The target was a DUF2442 domain-containing protein.

Target sequence: MEPLVDITTVDVVGEYRLRLVFEDGTVGEVDFTGRDWRGVFEPLRDPAYFARVDVDPEGGTISWPNGADMAPEPLHEEARRNAVQPAPSTG

Starting antibody Fv, with heavy chain (HC) and light chain (LC) each numbered sequentially: VH: EVQLVESGPSLVKPSQTLSLTCSVTGDSIRSNFWNWIRKFPGNKLEFMGYIARRGKTYYKPSLKSRISITRDTSKNQYFLQLNSVTAEDTATYYCARKIRYDFDTDEASGYWGQGTSVTVSS VL: DIQMTQTTSSLSASLGDGITISCRASQDVEKKLNWYQQKPDGTVKLLIYYASNLQSGVPSRFSGSGSGTDYSLTISNLEQEDIATYFCQQEDKKSATFGGGTKLEIK

Here is the predicted structure of the unmutated complex.
């Protein structure tokens, strides 16, 4: 059974860059620069709207005020590749 | 592909507990939000509540005193219990995965079961 | 609770016509509004989410619009398969309310 990878903290660290903390101890950055924002994500073309991201604890991921969210698993993989002060898995 | 199938009795006596099962294939009930919804005679739909990751639940306030939603992650099933039923609870009951936008695939997906008809009668 | 009103309970139209179904919310729902199709056999299919976004696999003759309290589903170039009941639904994390439905029949 695959473990769940909930996001517990999000910080905006650049104009399309986030630092994410996951419940498994992973801490890393995700860079959305150059992303083609479409559909429900079109408001994110405005960096000020992008910055309104928050954690949804019930969904275990980040979301924006209009209800747009992202699956946490791809974010977790990208955060691992761009780890900031990598931490060991909590046991 | 995600599929949901409701099962349970089609007839329940007043004052008893209605118990239904939703069997899910194609997705894990450990993630996402899993709804119970009912359609009354006359085609009115009512959201009843959900169970979400880690077993967290939410119940529509008007039902909160009588409803329980639980799950068995090993069987990939979730359940509805509705206590103290009356004829007003006669409805077709649906299980459904709450709409979630998948940014990576550009799809929103809201999957419903086909529903199971329940009559509350003496 | 937010109330969703579809004032038209049934509609009759001809193949090839266009129709519009209205849905009004009792308060601003900020485009958190979905449209569903329920076929006569009872199956339910998402058509439109977040007021105007077309679900994958849904024909482009379906479209949604609106903001605030007023929303619409438009079906152009009606086909036989469009015989169904159409529901709007407001959805927030802890709130989900459906309109009363609009039954579409084709002459």
């Amino acid at each position: 059974m695959e473990p769940l990878v909930d996001i517990t903290t999000v910080d905006v660290v650049g104009e399309y860059r986030l630092r994410l903390v996951f419940e498994d101890g992973t801490v890393g950055e995700v860079d959305f620069t150059g992303r083609d924002w479409r559909g429900v994500f079109e408001p994110l073309r405005d960096p000020a709207y992008f910055a309104r991201v928050d954690v949804d604890p019930e969904g275990g991921t980040i979301s924006w005020p209009n209800g747009a969210d992202m699956a946490p698993e791809p974010l977790h993989e990208e955060a691992r590749r761009n780890a900031v002060q990598p931490a060991p898995s909590t046991g | 592909e995600v599929q949901l199938v409701e099962s349970g009795p089609s007839l329940v006596k007043p004052s008893q507990t209605l118990s239904l099962t939703c069997s899910v294939t194609g997705d894990s009930i450990r993630s996402n939000f899993w709804n119970w919804i009912r359609k009354f005679p006359g085609n009115k739909l009512e959201f009843m509540g959900y169970i979400a990751r880690r077993g967290k639940t939410y119940y529509k306030p008007s039902l909160k005193s009588r409803i329980s939603i639980t799950r068995d992650t090993s069987k990939n099933q979730y359940f509805l219990q509705l206590n103290s039923v009356t004829a007003e609870d006669t409805a077709t009951y649906y299980c459904a995965r709450k709409i979630r936008y998948d940014f990576d695939t550009d799809e929103a997906s809201g999957y419903w079961g086909q529903g199971t008809s329940v009559t509350v009668s003496s | 609770d937010i109330q969703m009103t579809q004032t038209t309970s049934s509609l009759s139209a001809s193949l090839g016509d266009g129709i519009t179904i209205s849905c009004r919310a009792s308060q601003d729902v900020e485009k958190k509004l979905n449209w569903y199709q329920q076929k006569p056999d009872g199956t339910v299919k998402l058509l439109i989410y977040y007021a105007s976004n077309l679900q994958s696999g849904v024909p482009s003759r379906f479209s949604g619009s609106g903001s605030g309290t007023d929303y619409s589903l438009t079906i152009s170039n009606l086909e036989q398969e469009d015989i169904a009941t159409y529901f709007c639904q407001q959805e927030d994390k802890k709130s989900a309310t459906f309109g009363g439905g609009t039954k579409l029949e084709i002459k």

All structures and binding effects described here were computed, and none was measured.

## Design 1: HC 30 and 52

With R to S at HC position 30 and A to T at HC 52, predicted affinity fell. HC R30 had lain against target M1 and L4 and hydrogen-bonded to the E2 backbone. Serine, probably too short, kept none of this, and HC T52 only grazed target E58. The starting antibody remained the parent.

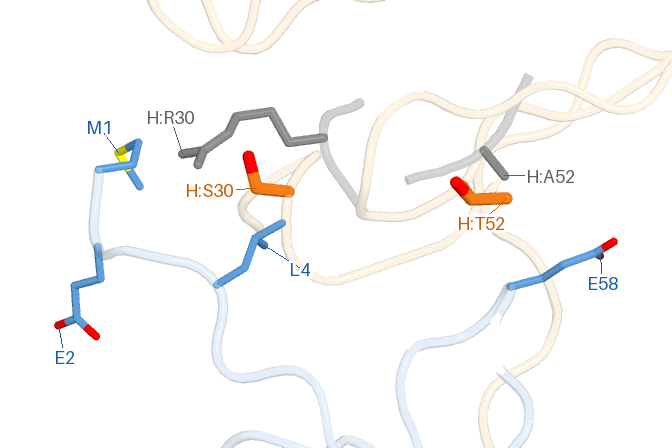
R to S at HC 30 and A to T at HC 52, with old side chains gray, new ones orange and target M1, E2, L4 and E58 blue. Throughout, dashed lines are the polar contacts of just the one model drawn; the text counts only contacts that most of the models share.

## Design 2: HC 50 and 101, LC 32 and 53

The variant with Y to F at HC 50, Y to G at HC 101, K to I at LC 32 and N to F at LC 53 showed a large loss in computed affinity. No reliable complex emerged, leaving the cause uncertain. The replacements removed the HC Y50 hydroxyl that had bonded to target E58 and the HC Y101 ring that had covered target V40 and F41.

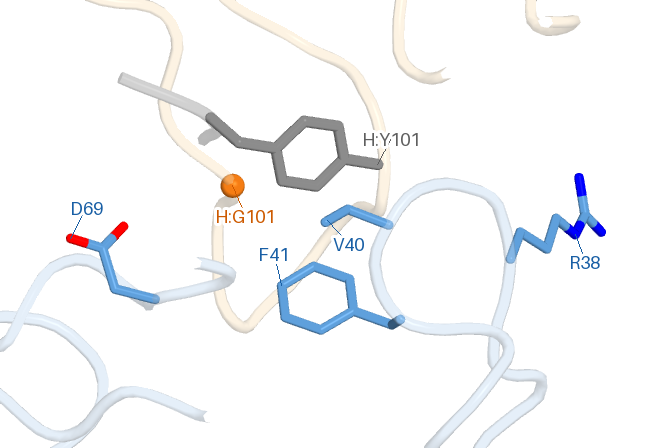
Y to G at HC 101, with target R38, V40, F41 and D69.

## Design 3: HC 103 and 106

The predicted affinity conferred by F to Y at HC 103 and D to N at HC 106 exceeded the parent's. HC Y103 kept the old ring's contacts with target R35, F41 and M70, and exchanged W37 for F32 and L75. HC N106 gave up a salt bridge to target R38 but hydrogen-bonded to the backbone of D36 and R38. Unlike a carboxylate, an amide can donate to backbone carbonyls, which may have suited this loop. Both replacements were carried forward.

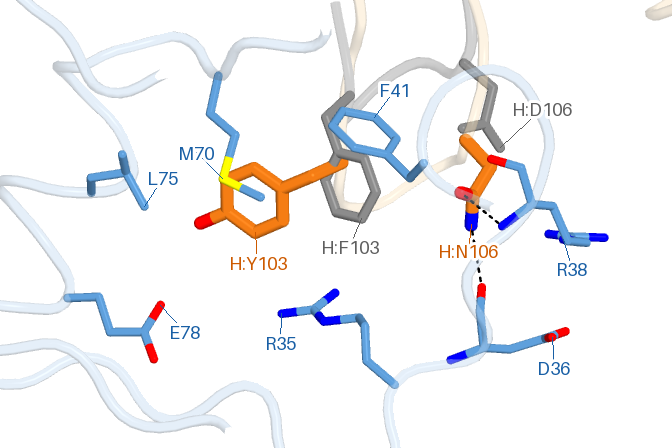
F to Y at HC 103 and D to N at HC 106, with target R35, D36, R38, F41, M70 and L75.

## Design 4: HC 28 and 54, LC 50 and 53

Carrying S to T at HC 28, R to F at HC 54, Y to L at LC 50 and N to T at LC 53, the antibody was severely impaired in predicted binding. Its placement was too uncertain to interpret. In the parent, HC R54 had formed salt bridges with target D6 and E23, which phenylalanine could not supply, and LC Y50 had rested against target V40 and N66. Design 3 remained the parent.

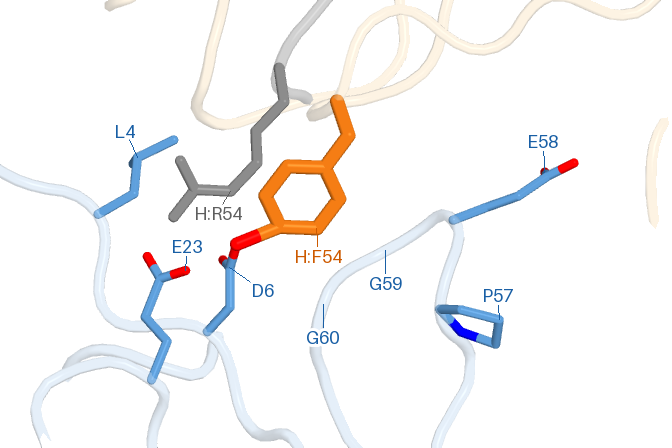
R to F at HC 54, with target L4, D6 and E23.

## Design 5: HC 33, 100, 104 and 110

With the HC replacements F to Y at 33, R to I at 100, D to N at 104 and G to S at 110, modelled affinity rose. HC Y33 retained contact with target E58 but not G59, while HC R53 gained a hydrogen bond to the G59 backbone. HC N104 held target R35 by a hydrogen bond in place of a salt bridge. HC R100 had only brushed the target in the parent, and neither HC I100 nor S110 engaged it steadily. These contacts did not clearly explain the gain. This design became the parent.

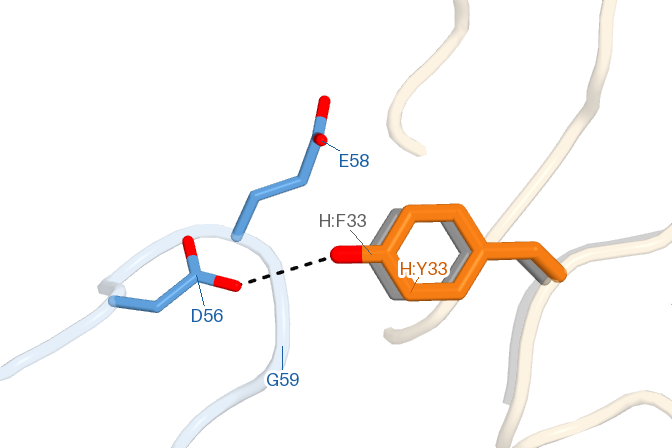
F to Y at HC 33, with target D56, E58 and G59.

## Design 6: HC 50, 54, 57 and 101

The HC variant with Y to F at 50, R to A at 54, T to I at 57 and Y to D at 101 lost heavily in predicted affinity. HC F50 no longer held target E58, and HC A54 touched E58 but lacked the salt bridges to D6 and E23. HC I57 made no lasting contact. HC D101 bonded to the target V40 backbone, but placed a charge beside nonpolar V40 and F41, probably at a cost in desolvation.

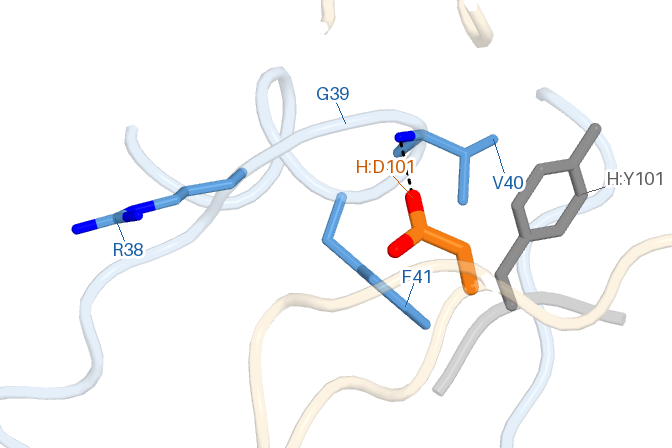
Y to D at HC 101, with target R38, G39, V40 and F41.

## Design 7: HC 33 and 53

The computed affinity conferred by Y to N at HC 33 and R to G at HC 53 trailed far behind the parent's. HC R53 had paired with target D6, bonded to the backbone of V5 and G59, and leaned on L4. Glycine kept none of this, and HC N33 lost target E58. Neighboring HC R30 and R54 also left target L4, suggesting that the whole patch had loosened.

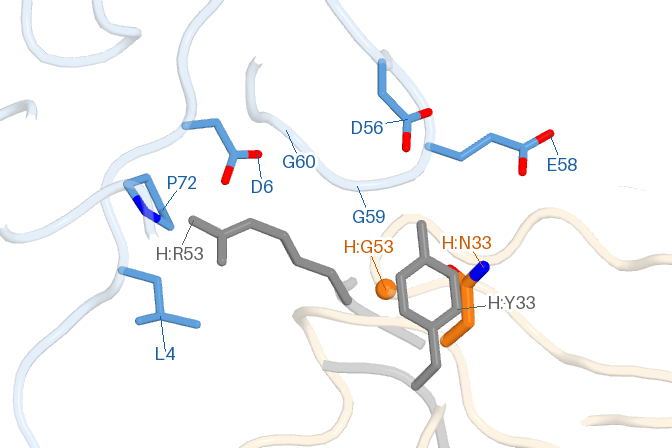
Y to N at HC 33 and R to G at HC 53, with target L4, D6, E58 and G59.

## Design 8: HC 30 and 101

Carrying R to L at HC 30 and Y to L at HC 101, the antibody was expected to bind much more weakly. HC L30 preserved contact with target L4 but lost M1 and the backbone bond to E2. HC L101 still met target V40 and F41. Nonpolar contact alone was apparently insufficient at one or both positions.

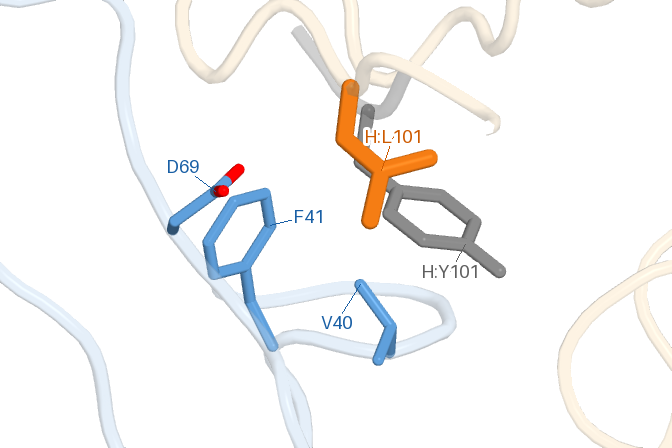
Y to L at HC 101, with target V40, F41 and D69.

## Design 9: HC 50 and 54

With Y to W at HC 50 and R to K at HC 54, predicted affinity dropped sharply. HC W50 still lay against target E58, but without the hydrogen bond. HC K54 preserved the salt bridges to target D6 and E23 while losing L4. Retaining ring and charge was not enough, perhaps because the hydroxyl or the flat guanidinium group was needed.

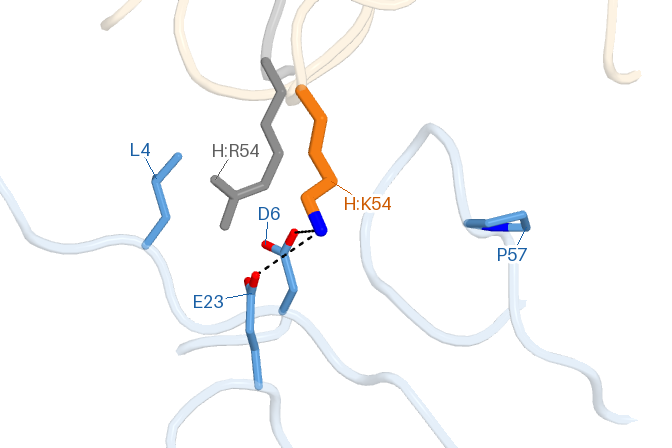
R to K at HC 54, with target L4, D6 and E23.

## Design 10: HC 53 and 101

The variant with R to V at HC 53 and Y to F at HC 101 suffered a large loss in modelled affinity. HC V53 touched only target G59, having no side-chain group to pair with D6 or donate to the backbone. HC F101 kept target V40 but lost F41. The missing polar network was a plausible main cause.

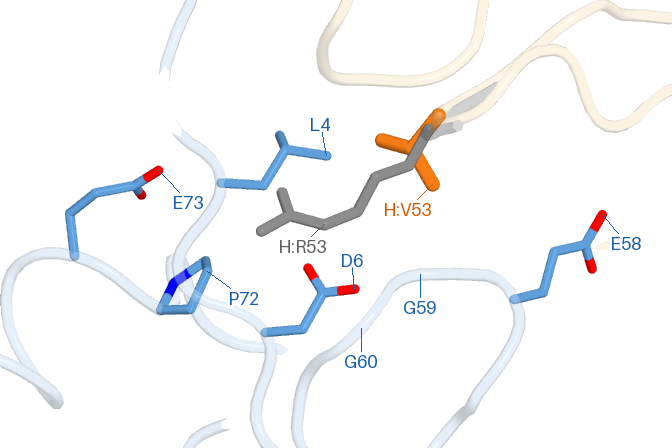
R to V at HC 53, with target L4, D6, G59 and E73.

## Design 11: HC 31, 56, 106 and 110

The predicted affinity conferred by S to R at 31, K to I at 56, N to D at 106 and S to G at 110, all in HC, fell below the parent's. HC R31 stayed peripheral, HC I56 kept contact with target E58, and HC G110 made none. The restored HC D106 traded backbone bonds at target D36 and R38 for one at G39, consistent with a preference for the amide.

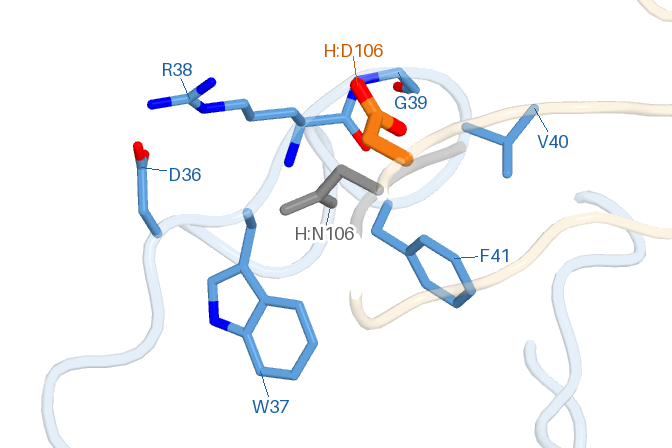
N to D at HC 106, with target D36, R38 and G39.

## Design 12: HC 101 and 106, LC 32 and 55

Carrying Y to F at HC 101, N to D at HC 106, K to P at LC 32 and Q to K at LC 55, the antibody was impaired in computed binding. HC F101 left target V40, met F41 and M70, and bonded backbone to backbone with A71. HC D106 abandoned target D36 and R38 for a salt bridge with R35, while HC N104 lost its own bond to R35. The new ion pair apparently did not compensate. LC P32 scarcely reached the target, and LC K55 stayed clear.

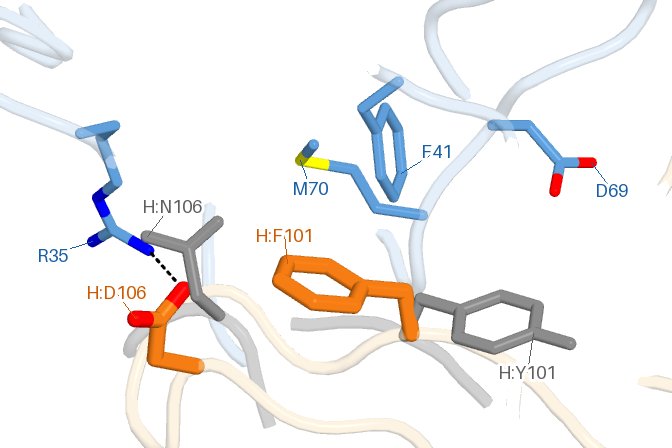
Y to F at HC 101 and N to D at HC 106, with the old binder laid onto the new pose beside target R35, F41 and M70.

## Design 13: HC 30 and 53

With R to S at HC 30 and R to W at HC 53, expected affinity fell steeply. HC S30 again lost the target's N-terminus. HC W53 hydrogen-bonded to target D6 and contacted G59 and P72, but gave up the salt bridge and the backbone bonds. A neutral ring was probably a poor substitute for arginine on this acidic surface.

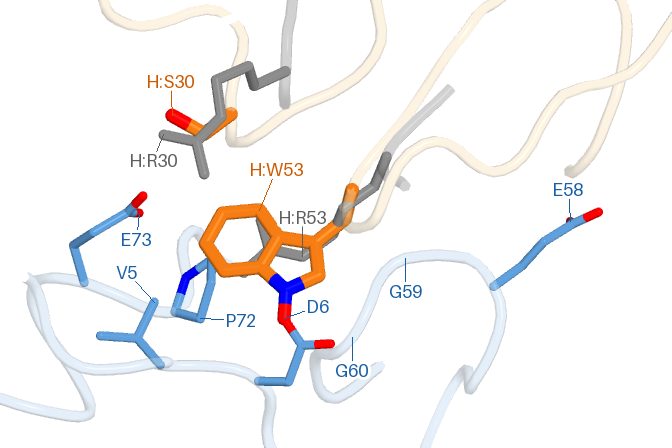
R to S at HC 30 and R to W at HC 53, with target V5, D6, G59 and P72.

## Design 14: HC 56 and 106, LC 32 and 92

The variant with K to F at HC 56, N to T at HC 106, K to N at LC 32 and D to T at LC 92 showed a loss in predicted affinity. HC T106 still touched target R38 but lacked the backbone bonds, a possible cause. HC F56 stayed against target E58, LC N32 settled against target N66, and LC T92 remained out of contact. Design 5 was still the parent.

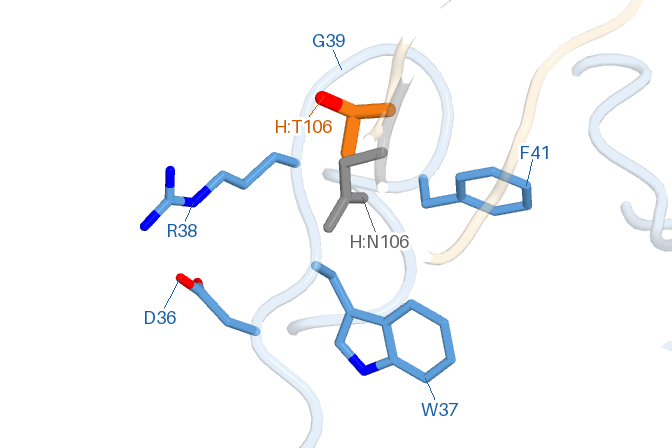
N to T at HC 106, with target D36, R38 and G39.

## Design 15: LC 31, 33, 52 and 55

The modelled affinity conferred by K to G at 31, L to V at 33, S to D at 52 and Q to K at 55, all in LC, surpassed the parent's. None of the old residues had engaged the target steadily. LC G31 now grazed target V40, and LC D52 grazed R38 and G39. The antibody also shifted: HC S31 bonded to target E73 and HC I100 met M70 and A71, while HC Y33 left E58 and HC R53 left L4. The benefit was therefore probably indirect. All four replacements passed into the new parent.

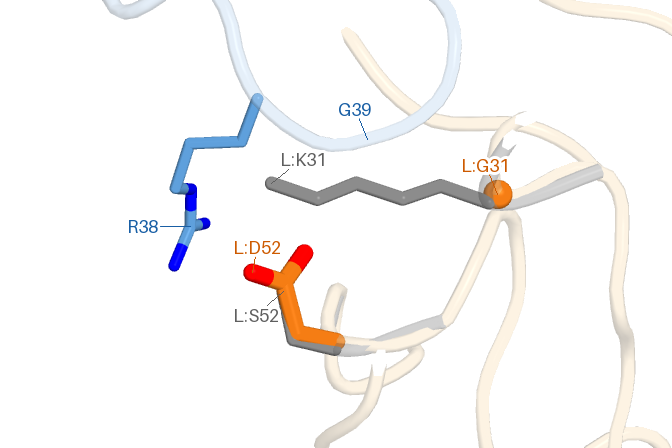
K to G at LC 31 and S to D at LC 52, with the old binder laid onto the new pose beside target R38 and G39.

## Design 16: HC 53, 102, 103 and 104

Carrying the HC replacements R to Y at 53, D to Q at 102, Y to M at 103 and N to D at 104, the antibody was greatly impaired in predicted binding. No dependable complex was obtained. In the parent, HC R53 had bridged target D6 and E73, HC D102 had touched P74, HC Y103 had nestled among V30, F32, R35, L75 and E78, and HC N104 had bonded to E77 and R81. Any of these positions could have been responsible.

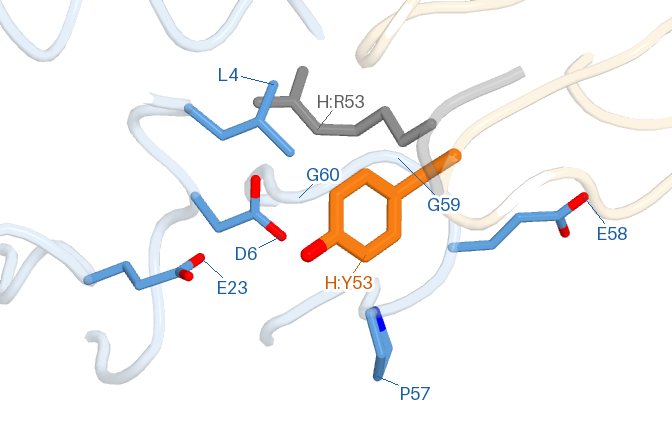
R to Y at HC 53, laid onto the earlier design's pose, with target L4, D6, E23 and G59.

## What the predictions favored

Design 15 was the best overall, combining the replacements of designs 3, 5 and 15. It had a confidently modelled interface and far higher predicted affinity than the starting antibody.

Final sequence: VH: EVQLVESGPSLVKPSQTLSLTCSVTGDSIRSNYWNWIRKFPGNKLEFMGYIARRGKTYYKPSLKSRISITRDTSKNQYFLQLNSVTAEDTATYYCARKIIYDYNTNEASSYWGQGTSVTVSS VL: DIQMTQTTSSLSASLGDGITISCRASQDVEGKVNWYQQKPDGTVKLLIYYADNLKSGVPSRFSGSGSGTDYSLTISNLEQEDIATYFCQQEDKKSATFGGGTKLEIK

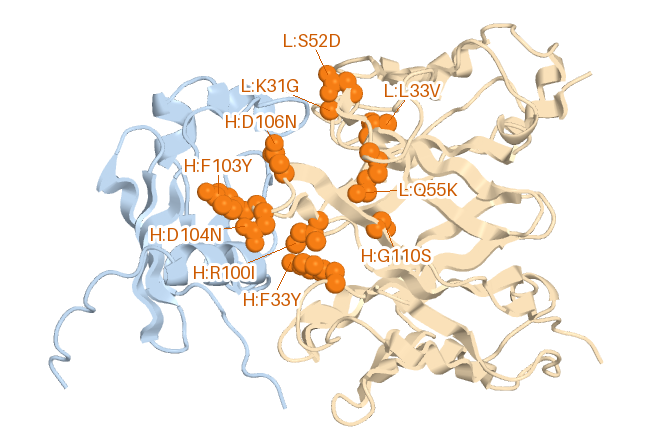
The whole final complex, with the target pale blue, the binder pale orange and side chains that differ from the start as orange spheres.

Because replacements always came in groups, the preference at each position remained an inference. At the target's acidic face, the predictions favored arginine at HC 53 for D6 and E73, at HC 54 for D6 and E23, and at HC 30 for the E2 backbone and L4. They also favored a tyrosine hydroxyl at HC 50 for target E58, while LC K93, never varied, paired with target D56.

On the more nonpolar surface, they favored tyrosines: HC 101 against target F41 and M70, HC 103 against V30, F32 and L75, and LC 50 against V40 and F41. Neutral amides were preferred nearby, at HC 104 for target E77 and R81 and at HC 106 for R35.

The changes to avoid, by these predictions, were shortening or neutralizing the HC arginines at 30, 53 and 54, giving up those tyrosines, and putting aspartate back at HC 106 merely because target arginines lay close by.